Q: What is the target, and where does the antibody meet it?

A: It is a DUF6686 family protein from Cytophagales, possibly a single domain of it. The site is mostly helical, with a short piece of strand and a loop residue, and mixes hydrophobic and charged side chains. All structures and changes in binding here come from computation, not measurement.

Q: The target sequence is: MSNSLQLIEQNDFAYSAQCQKTSHLQMSFGNVSLMMTPKEFSLLKKHVQDTLINIKDIRCPHCRDIFIKTSVTNMSFLFSYDELCHMHDIMVNTLTMLEVQSILDKKE

The starting antibody Fv is: VH: QVQLVQSGAELKKPGSSVKVSCKASGYDFFDSFMNWVKQAPGQGLEWIGRIAPHTESIHYNQDFKDKATLTVDKSTNTAYMELSSLRSEDTAVYYCARQLYRILFDWGQGTLVTVSS VL: DIQMTQSPSTLSASVGDRVTITCKASENINNFLSWYQQKPGKAPKLLIYGASNLKTGVPSRFSGSGSGTDFTLTISSLQPDDFATYYCGQGQKFPWTFGQGTKVEVK

The predicted pose of the binder on its target:
Amino acid sequence: MSNSLQLIEQNDFAYSAQCQKTSHLQMSFGNVSLMMTPKEFSLLKKHVQDTLINIKDIRCPHCRDIFIKTSVTNMSFLFSYDELCHMHDIMVNTLTMLEVQSILDKKE
Amino acid sequence: QVQLVQSGAELKKPGSSVKVSCKASGYDFFDSFMNWVKQAPGQGLEWIGRIAPHTESIHYNQDFKDKATLTVDKSTNTAYMELSSLRSEDTAVYYCARQLYRILFDWGQGTLVTVSS
Amino acid sequence: DIQMTQSPSTLSASVGDRVTITCKASENINNFLSWYQQKPGKAPKLLIYGASNLKTGVPSRFSGSGSGTDFTLTISSLQPDDFATYYCGQGQKFPWTFGQGTKVEVK
């Protein structure tokens, strides 16, 4: 299973990969590894994006003061502004890779 | 369908600046990176840099870091490139290009910037 | 920076000819290679991405091959619409770089 993961993108905070067998997406940062369907990944990307849009005053871009709720009751991720930006960049690149794959599949 | 419509040709004097626009439509502006490419007369293509429209994070080609400034206007889905301290070697057609993954998939029509005394 | 070298710089051909253009990268770029077509006064147009995948709407007479450092664009039977300048471009690492171009012109 881990040998079927192909790296898509990485930066100083996070990386993404795709499982060749299931086409599920991995997003990894710090001690966390999220394995998601493409739909779940897209929903998380939109949530991160909406969170970034609503931040009005960035007093400490390196300070972890931004909560991202998870589907697990009583559990949230805690990110800095800079970390969310890095994560969002990875997610954009990952989803556009899927868009390219979709274009290829429609050719058939 | 995806369209990138650029502002019109500019005639500029040395030492001035110019701001080229690229209005995007046909896709969610925040779902792709926007790139800028230079083509001097009779020459090939040179990558200037790329901006992430939502985060406004930028990767510049080192050759352009003191020449070009990339910005976006999120409310109008428009990307901008400003060239400062114009010189004759800045005369070129400048393209915006929408990035999918690692690919410059869609291109604007180009904007001719001419720098002459 | 990754240097991209195309050959030939200029190619004279007739309608119906098989045309081959090569592109060499100064270091491994895996398959992150695209081919672009540009006609005078027009923007570049993406033909091929990922070394070998045709963009939707590109005629099947265009094909791409290669990986690593050596890449080839082939036009199996040249048509009047194919006289243009062709560029390769790499997306492996920043700064993204292009070949110097290959002009395909009427013999």
């Amino acid at each position: 299973m881990s040998n079927s993961l192909q790296l898509i993108e990485q930066n100083d905070f996070a990386y993404s990969a795709q499982c060749q067998k299931t086409s599920h997406l991995q997003m990894s940062f710090g001690n966390v590894s999220l394995m998601m369907t493409p739909k779940e990944f897209s929903l998380l990307k939109k949530h991160v994006q909406d969170t970034l849009i609503n931040i009005k005053d960035i007093r400490c871009p390196h300070c972890r003061d931004i909560f991202i709720k998870t589907s697990v009751t009583n559990m949230s991720f805690l990110f800095s502004y800079d970390e969310l930006c890095h994560m969002h960049d990875i997610m954009v690149n990952t989803l556009t890779m899927l868009e390219v794959q979709s274009i290829l599949d429609k050719k058939e | 369908q995806v369209q990138l419509v650029q502002s019109g040709a500019e005639l500029k004097k040395p030492g001035s600046s110019v701001k080229v626009s690229c209005k995007a439509s046909g896709y969610d502006f925040f779902d792709s990176f926007m790139n800028w490419v230079k083509q001097a007369p009779g020459q090939g293509l040179e990558w200037i840099g790329r901006i992430a429209p939502h985060t406004e994070s930028i990767h510049y080609n080192q050759d352009f870091k003191d020449k070009a400034t990339l910005t976006v206007d999120k409310s109008t889905n428009t990307a901008y490139m400003e060239l400062s301290s114009l010189r004759s070697e800045d005369t070129a057609v400048y393209y915006c290009a929408r990035q999918l993954y690692r690919i410059l998939f869609d291109w604007g029509q180009g904007t001719l910037v001419t720098v002459s005394s | 920076d990754i240097q991209m070298t195309q050959s030939p710089s200029t190619l004279s051909a007739s309608v119906g000819d098989r045309v081959t253009i090569t592109c060499k990268a100064s270091e491994n770029i895996n398959n992150f290679l695209s081919w672009y077509q540009q006609k005078p006064g027009k923007a570049p147009k993406l033909l091929i991405y990922g070394a070998s995948n045709l963009k939707t709407g590109v005629p099947s007479r265009f094909s791409g091959s290669g990986s690593g450092t050596d890449f080839t664009l082939t036009i199996s039977s040249l048509q009047p619409d194919d006289f243009a300048t062709y560029y390769c471009g790499q997306g492996q690492k920043f700064p993204w770089t292009f070949g110097q171009g290959t002009k395909v012109e009427v013999k």

How are the designs compared?

A: Each is judged against the reference, the best design so far, which begins as this Fv. Numbering runs sequentially along each chain, without an antibody numbering scheme.

Q: What does VH F30Y do?

A: Phe30, in CDR-H1, only grazes the target's Lys45, Gln49, His88 and Val92. With tyrosine, computed binding is essentially unchanged, so the reference stays. The new ring rests against Gln49, while a backbone hydrogen bond from VL Leu54 to target Lys107 disappears. The added hydroxyl seems to offer little here.

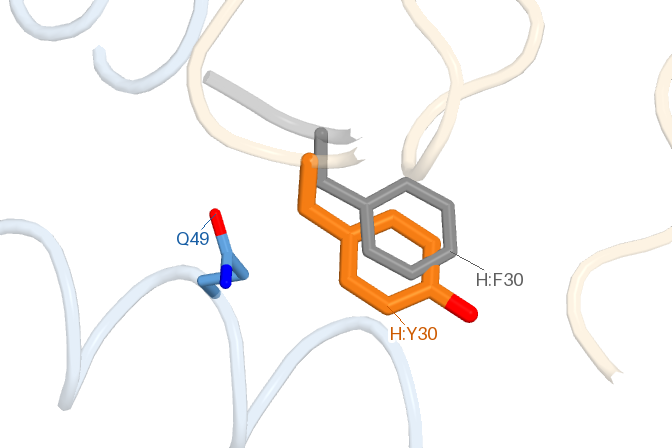
VH F30Y beside target Gln49, with the old side chain gray, the new one orange and the target blue. Here and below, any dashes link polar atoms that lie close in one sampled model; only those that persist from model to model count as bonds in the text.

Q: And VH S57K, in CDR-H2?

A: Ser57 makes only slight contact with target Asp89. Predicted affinity holds steady, and the mutation is not kept. Lysine could pair with an aspartate, but this one also just brushes Asp89 and forms no salt bridge. A nearby opposite charge does not guarantee an interaction.

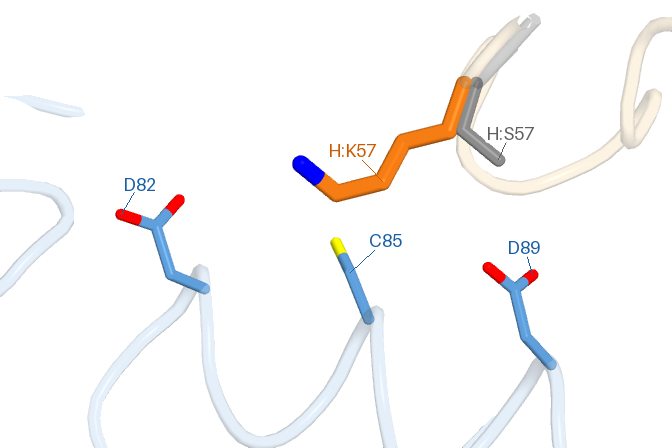
VH S57K with target Asp82, Cys85 and Asp89.

Q: What happens with VH L100Y?

A: Leu100, in CDR-H3, sits against the target's Thr96, Glu99 and Val100. Tyrosine is predicted to diminish binding greatly and is dropped. The complex has no reliable modelled arrangement, so new contacts cannot be read. A long, rigid ring may not fit where the branched leucine meets the helix.

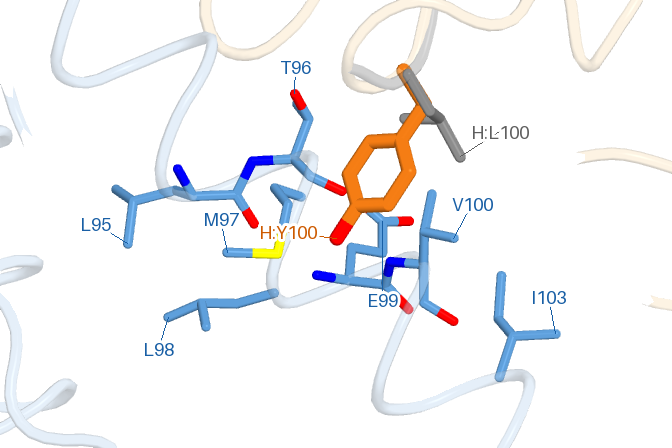
VH L100Y overlaid on the reference pose, near target Thr96, Glu99, Val100 and their neighbours.

Q: How about phenylalanine there, VH L100F?

A: It replaces the same leucine against Thr96, Glu99 and Val100, this time without a hydroxyl. Computed binding again goes down sharply, the placement is uncertain, and leucine stays. That suggests the trouble is the size or shape of the ring itself.

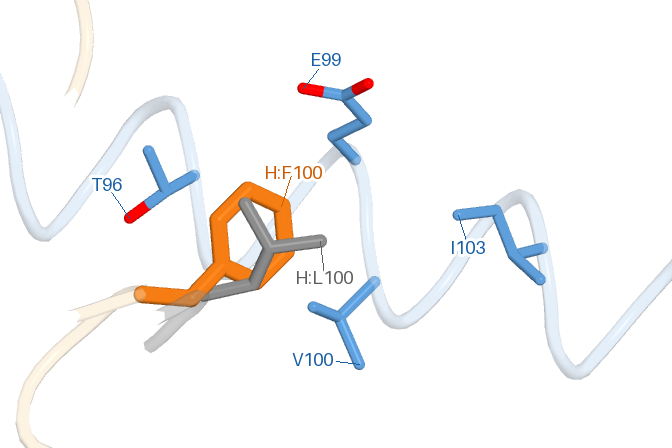
VH L100F with target Thr96, Glu99, Val100 and Ile103.

Q: What about VH F105W?

A: Phe105, also in CDR-H3, leans on target Ile103. The tryptophan design is predicted to bind more tightly and becomes the reference. Trp105 keeps the Ile103 contact and reaches Val100 too. Its broader ring probably covers more of this hydrophobic patch, shielding it from water.

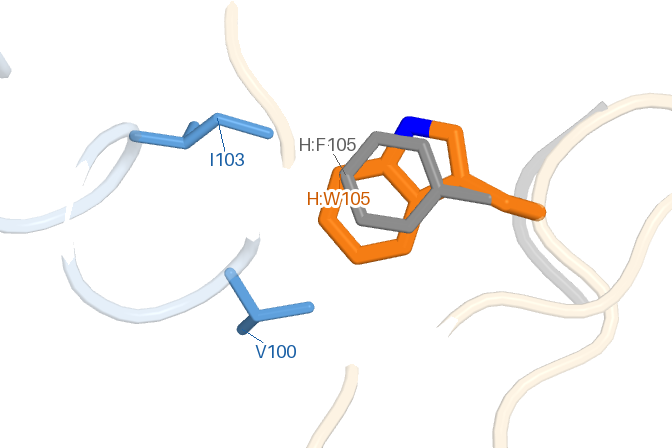
VH F105W against target Val100 and Ile103.

Q: How does VH F33Y fare?

A: Phe33, in CDR-H1, lies against the target's Asp89 and Val92. Predicted affinity decreases, so phenylalanine is retained. Tyr33 still contacts Val92 and makes a hydrogen bond to Asp89. That bond may not repay the cost of taking water away from the hydroxyl and the carboxylate.

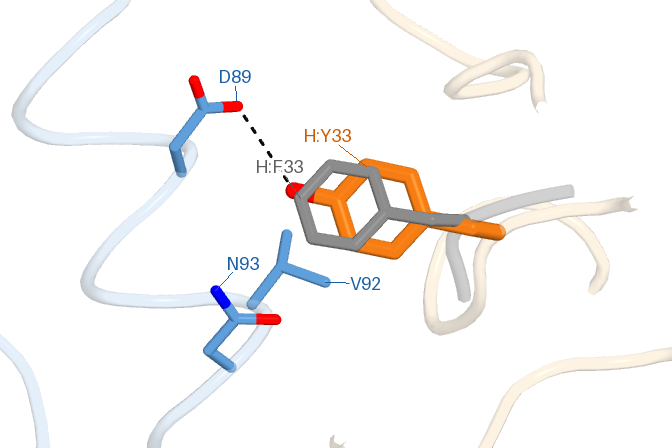
VH F33Y with target Asp89, Val92 and Asn93.

Q: What is the effect of VH D31V?

A: Asp31, in CDR-H1, forms a salt bridge with target Lys45. The valine design is predicted to bind far more weakly and is set aside. No dependable pose emerges, but valine cannot pair with a charge, so losing the salt bridge is a likely cause.

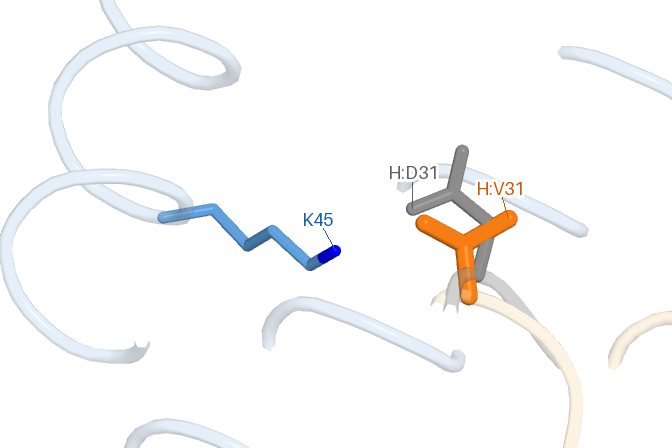
VH D31V overlaid on the reference pose, beside target Lys45.

Q: And VH R102Q?

A: Arg102, in CDR-H3, makes a salt bridge to Glu9 on the target's strand. Computed binding goes down, and arginine stays. Gln102 still reaches Glu9 with a hydrogen bond, but a neutral amide presumably cannot replace the attraction between opposite charges.

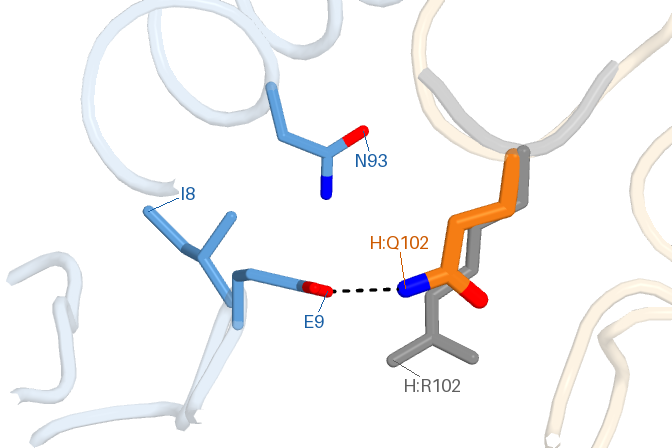
VH R102Q with target Ile8, Glu9 and Asn93.

Q: What about its neighbour, with VH Y101L?

A: Tyr101 contacts the target's Ile8, Glu9, Asn93 and Met97. Its side chain hydrogen-bonds to the backbone of Ile8, and its own backbone bonds to Thr96. Predicted affinity decreases steeply with leucine, which is not adopted. The variant cannot be placed with confidence. Leucine is shorter and has neither ring nor hydroxyl, so it probably cannot span the strand and helix as tyrosine does.

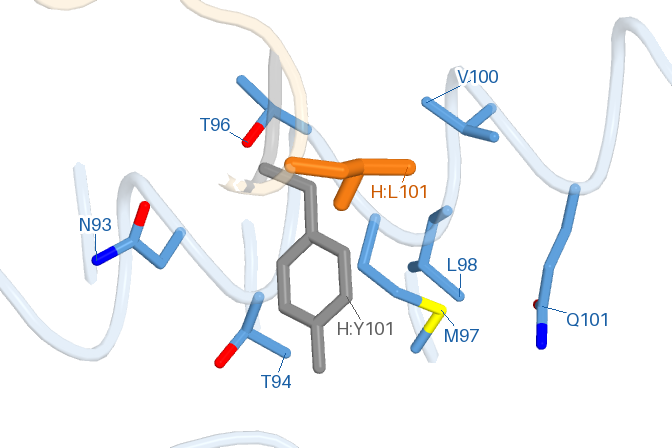
VH Y101L overlaid on the reference pose, near target Asn93, Thr96, Met97, Val100 and their neighbours.

Q: What does VH L100F do now that Trp105 is present?

A: The leucine being replaced still rests on target Thr96, Glu99 and Val100. The mutation is once more predicted to diminish binding severely and is discarded, with no trustworthy pose to inspect. The change at VH 105 apparently does not make room for a ring here.

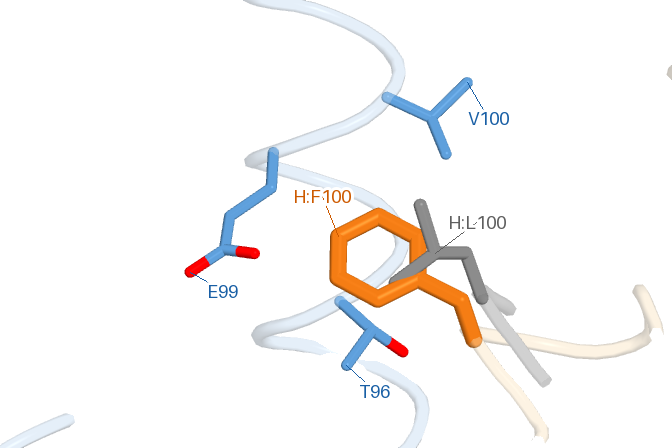
VH L100F with target Thr96, Glu99 and Val100.

Q: What comes of VH S32A?

A: Ser32, in CDR-H1, only skims the target's Val92 and Thr96. Alanine is predicted to boost binding and joins Trp105 in the reference. Its own contacts remain faint, but others shift. VH Phe30 settles against Gln49, VH His54 reaches Leu52 and VH Thr55 hydrogen-bonds to Asp89, while VH Tyr101 loses its bond to the Ile8 backbone. The benefit may be indirect, with the loops seating differently once the hydroxyl is gone.

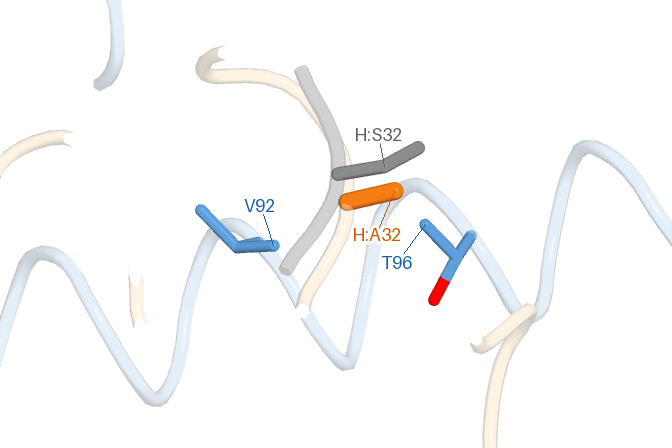
VH S32A near target Val92 and Thr96.

Q: What does VH H54L do?

A: His54, in CDR-H2, lies among the target's Gln49, Leu52, Ile53 and His88, and hydrogen-bonds to the Gln49 backbone. Predicted affinity increases greatly, making this design the reference. Leu54 gives up the hydrogen bond but touches the same residues. Elsewhere, VH Phe30 gains contact with Ile53, and the VH Tyr101 backbone bonds to Asn93. A nonpolar side chain likely suits Leu52 and Ile53 better than a polar imidazole does.

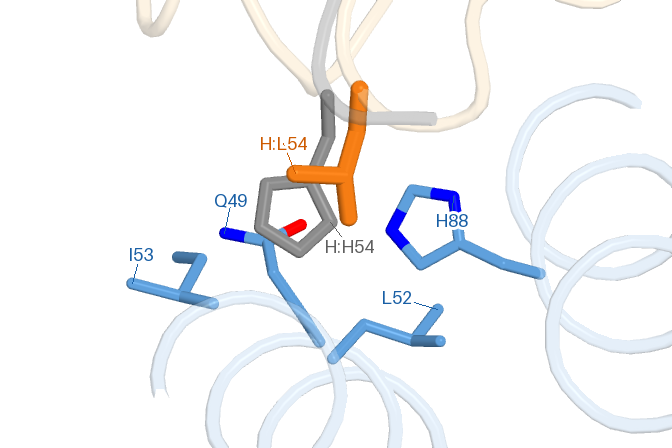
VH H54L among target Gln49, Leu52, Ile53 and His88.

Q: And next door, VH T55Y?

A: Thr55 nestles against the target's Cys85, His88 and Asp89, with a hydrogen bond to Asp89. Computed binding goes down a long way, so threonine remains. Tyr55 keeps touching Cys85 and His88 and bonds to the Cys85 backbone, but loses Asp89. VH Ser57 also loses the hydrogen bond it makes to Asp89 in the reference, and VH Phe33 and Tyr101 lose interactions with Asn93. A salt bridge from VH Arg98 to Glu99 appears, yet the bulky ring seems to disrupt more than it adds.

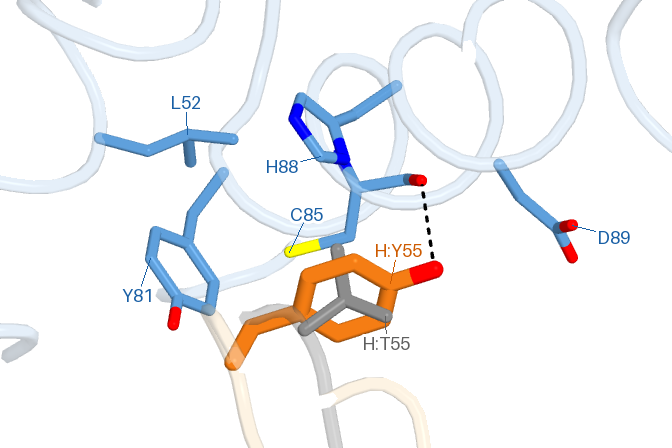
VH T55Y with target Leu52, Tyr81, Cys85, His88 and Asp89.

Q: How does VH F30V compare?

A: Phe30 now rests on target Gln49 and Ile53. The valine design is predicted to bind about as well, leaving the reference as it is. Val30 only brushes Gln49, His88 and Val92. Since neither tyrosine nor valine makes much difference, this position probably contributes little.

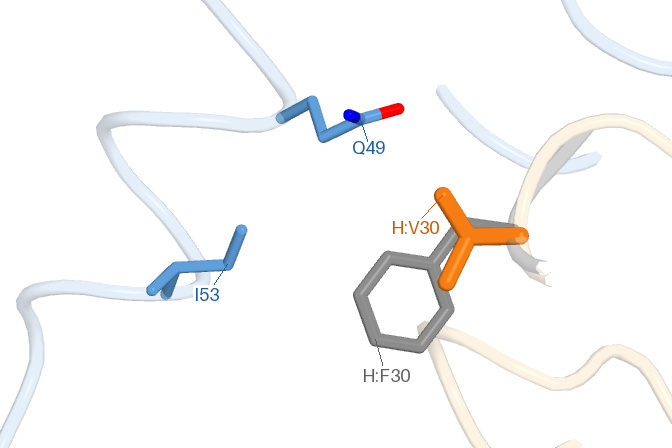
VH F30V near target Gln49 and Ile53.

Q: What about the light chain, with VL Y49Q?

A: Tyr49 is a framework residue that contacts target Val100. Computed binding stays level, and the mutation is not carried forward. Gln49 of VL has only glancing contact with Val100 and Leu104, suggesting that the ring's packing is dispensable.

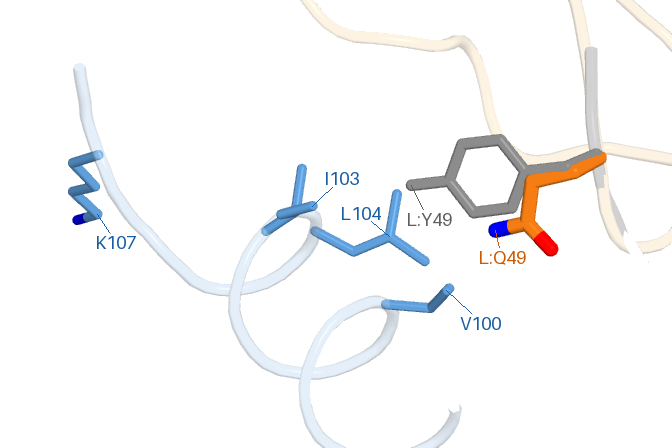
VL Y49Q with target Val100, Ile103, Leu104 and Lys107.

Q: And VL G91S, in CDR-L3?

A: Gly91 has no consistent contact with the target. Predicted affinity is much the same, so glycine stays. Serine does not engage the target either, which probably explains the result, although VH Phe33 loses its contact with Asn93.

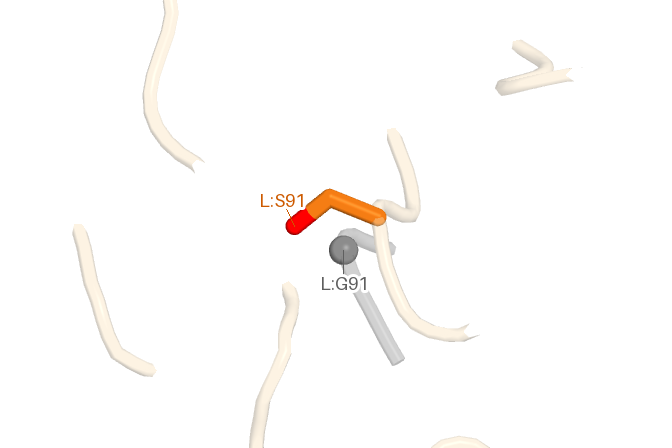
VL G91S, with no target residue close enough to be drawn.

Q: What happens with VH S57T?

A: In the current reference, Ser57 hydrogen-bonds to target Asp89. Threonine leaves computed binding about where it is and is not kept. It makes the same bond, and its extra methyl group appears to add nothing.

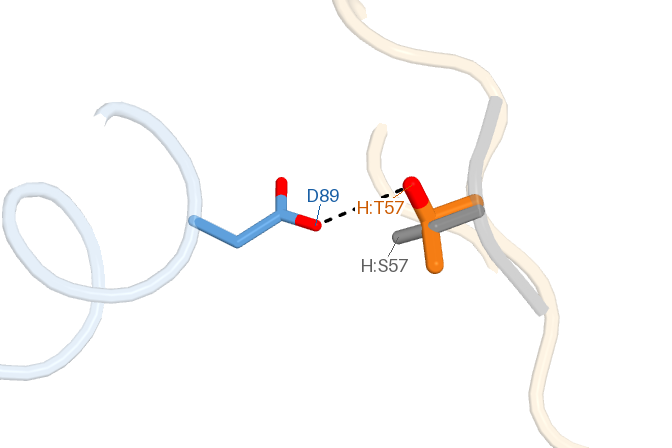
VH S57T beside target Asp89.

Q: Which design is best overall?

A: The one carrying VH S32A, H54L and F105W, with VL unchanged. It is predicted to bind far more tightly than the starting Fv, and its interface is modelled with confidence. Its sequence is: VH: QVQLVQSGAELKKPGSSVKVSCKASGYDFFDAFMNWVKQAPGQGLEWIGRIAPLTESIHYNQDFKDKATLTVDKSTNTAYMELSSLRSEDTAVYYCARQLYRILWDWGQGTLVTVSS VL: DIQMTQSPSTLSASVGDRVTITCKASENINNFLSWYQQKPGKAPKLLIYGASNLKTGVPSRFSGSGSGTDFTLTISSLQPDDFATYYCGQGQKFPWTFGQGTKVEVK

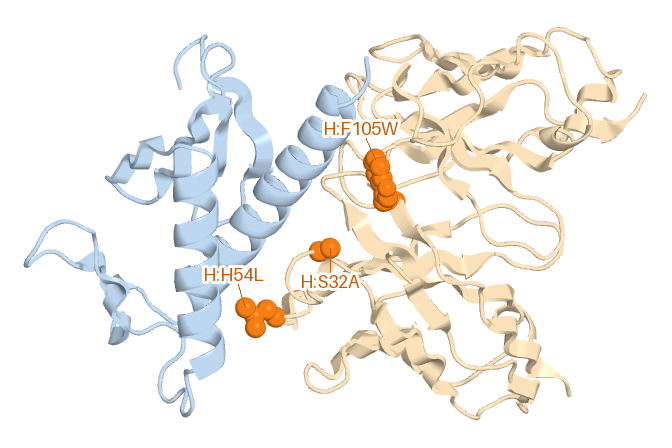
The whole final complex, with the target pale blue, the binder pale orange and the side chains that differ from the start as orange spheres.

Q: So what does this target want from a binder?

A: The predictions favor an interface carried mainly by VH, with nonpolar side chains shaped to each patch. That means leucine at VH 54 against target Leu52 and Ile53, tryptophan at VH 105 over Val100 and Ile103, and leucine at VH 100 against Thr96, Glu99 and Val100. They also favor phenylalanine at VH 33 on Val92, alanine at VH 32, and tyrosine at VH 101 reaching across Ile8, Asn93 and Met97.

Among the polar contacts, they favor keeping the salt bridges from VH Asp31 to Lys45 and from VH Arg102 to Glu9, along with a small hydrogen-bonding threonine at VH 55 beside Asp89. VH 30 and 57 and VL 49 and 91 tolerate the substitutions tried, with no predicted gain.

The changes to avoid, by these predictions, are aromatic rings at VH 100 or 55, leucine at VH 101, an added hydroxyl at VH 33, and neutralizing either of those salt bridges. A new hydrogen bond alone is a poor guide here, since fit and matching chemistry appear to matter more.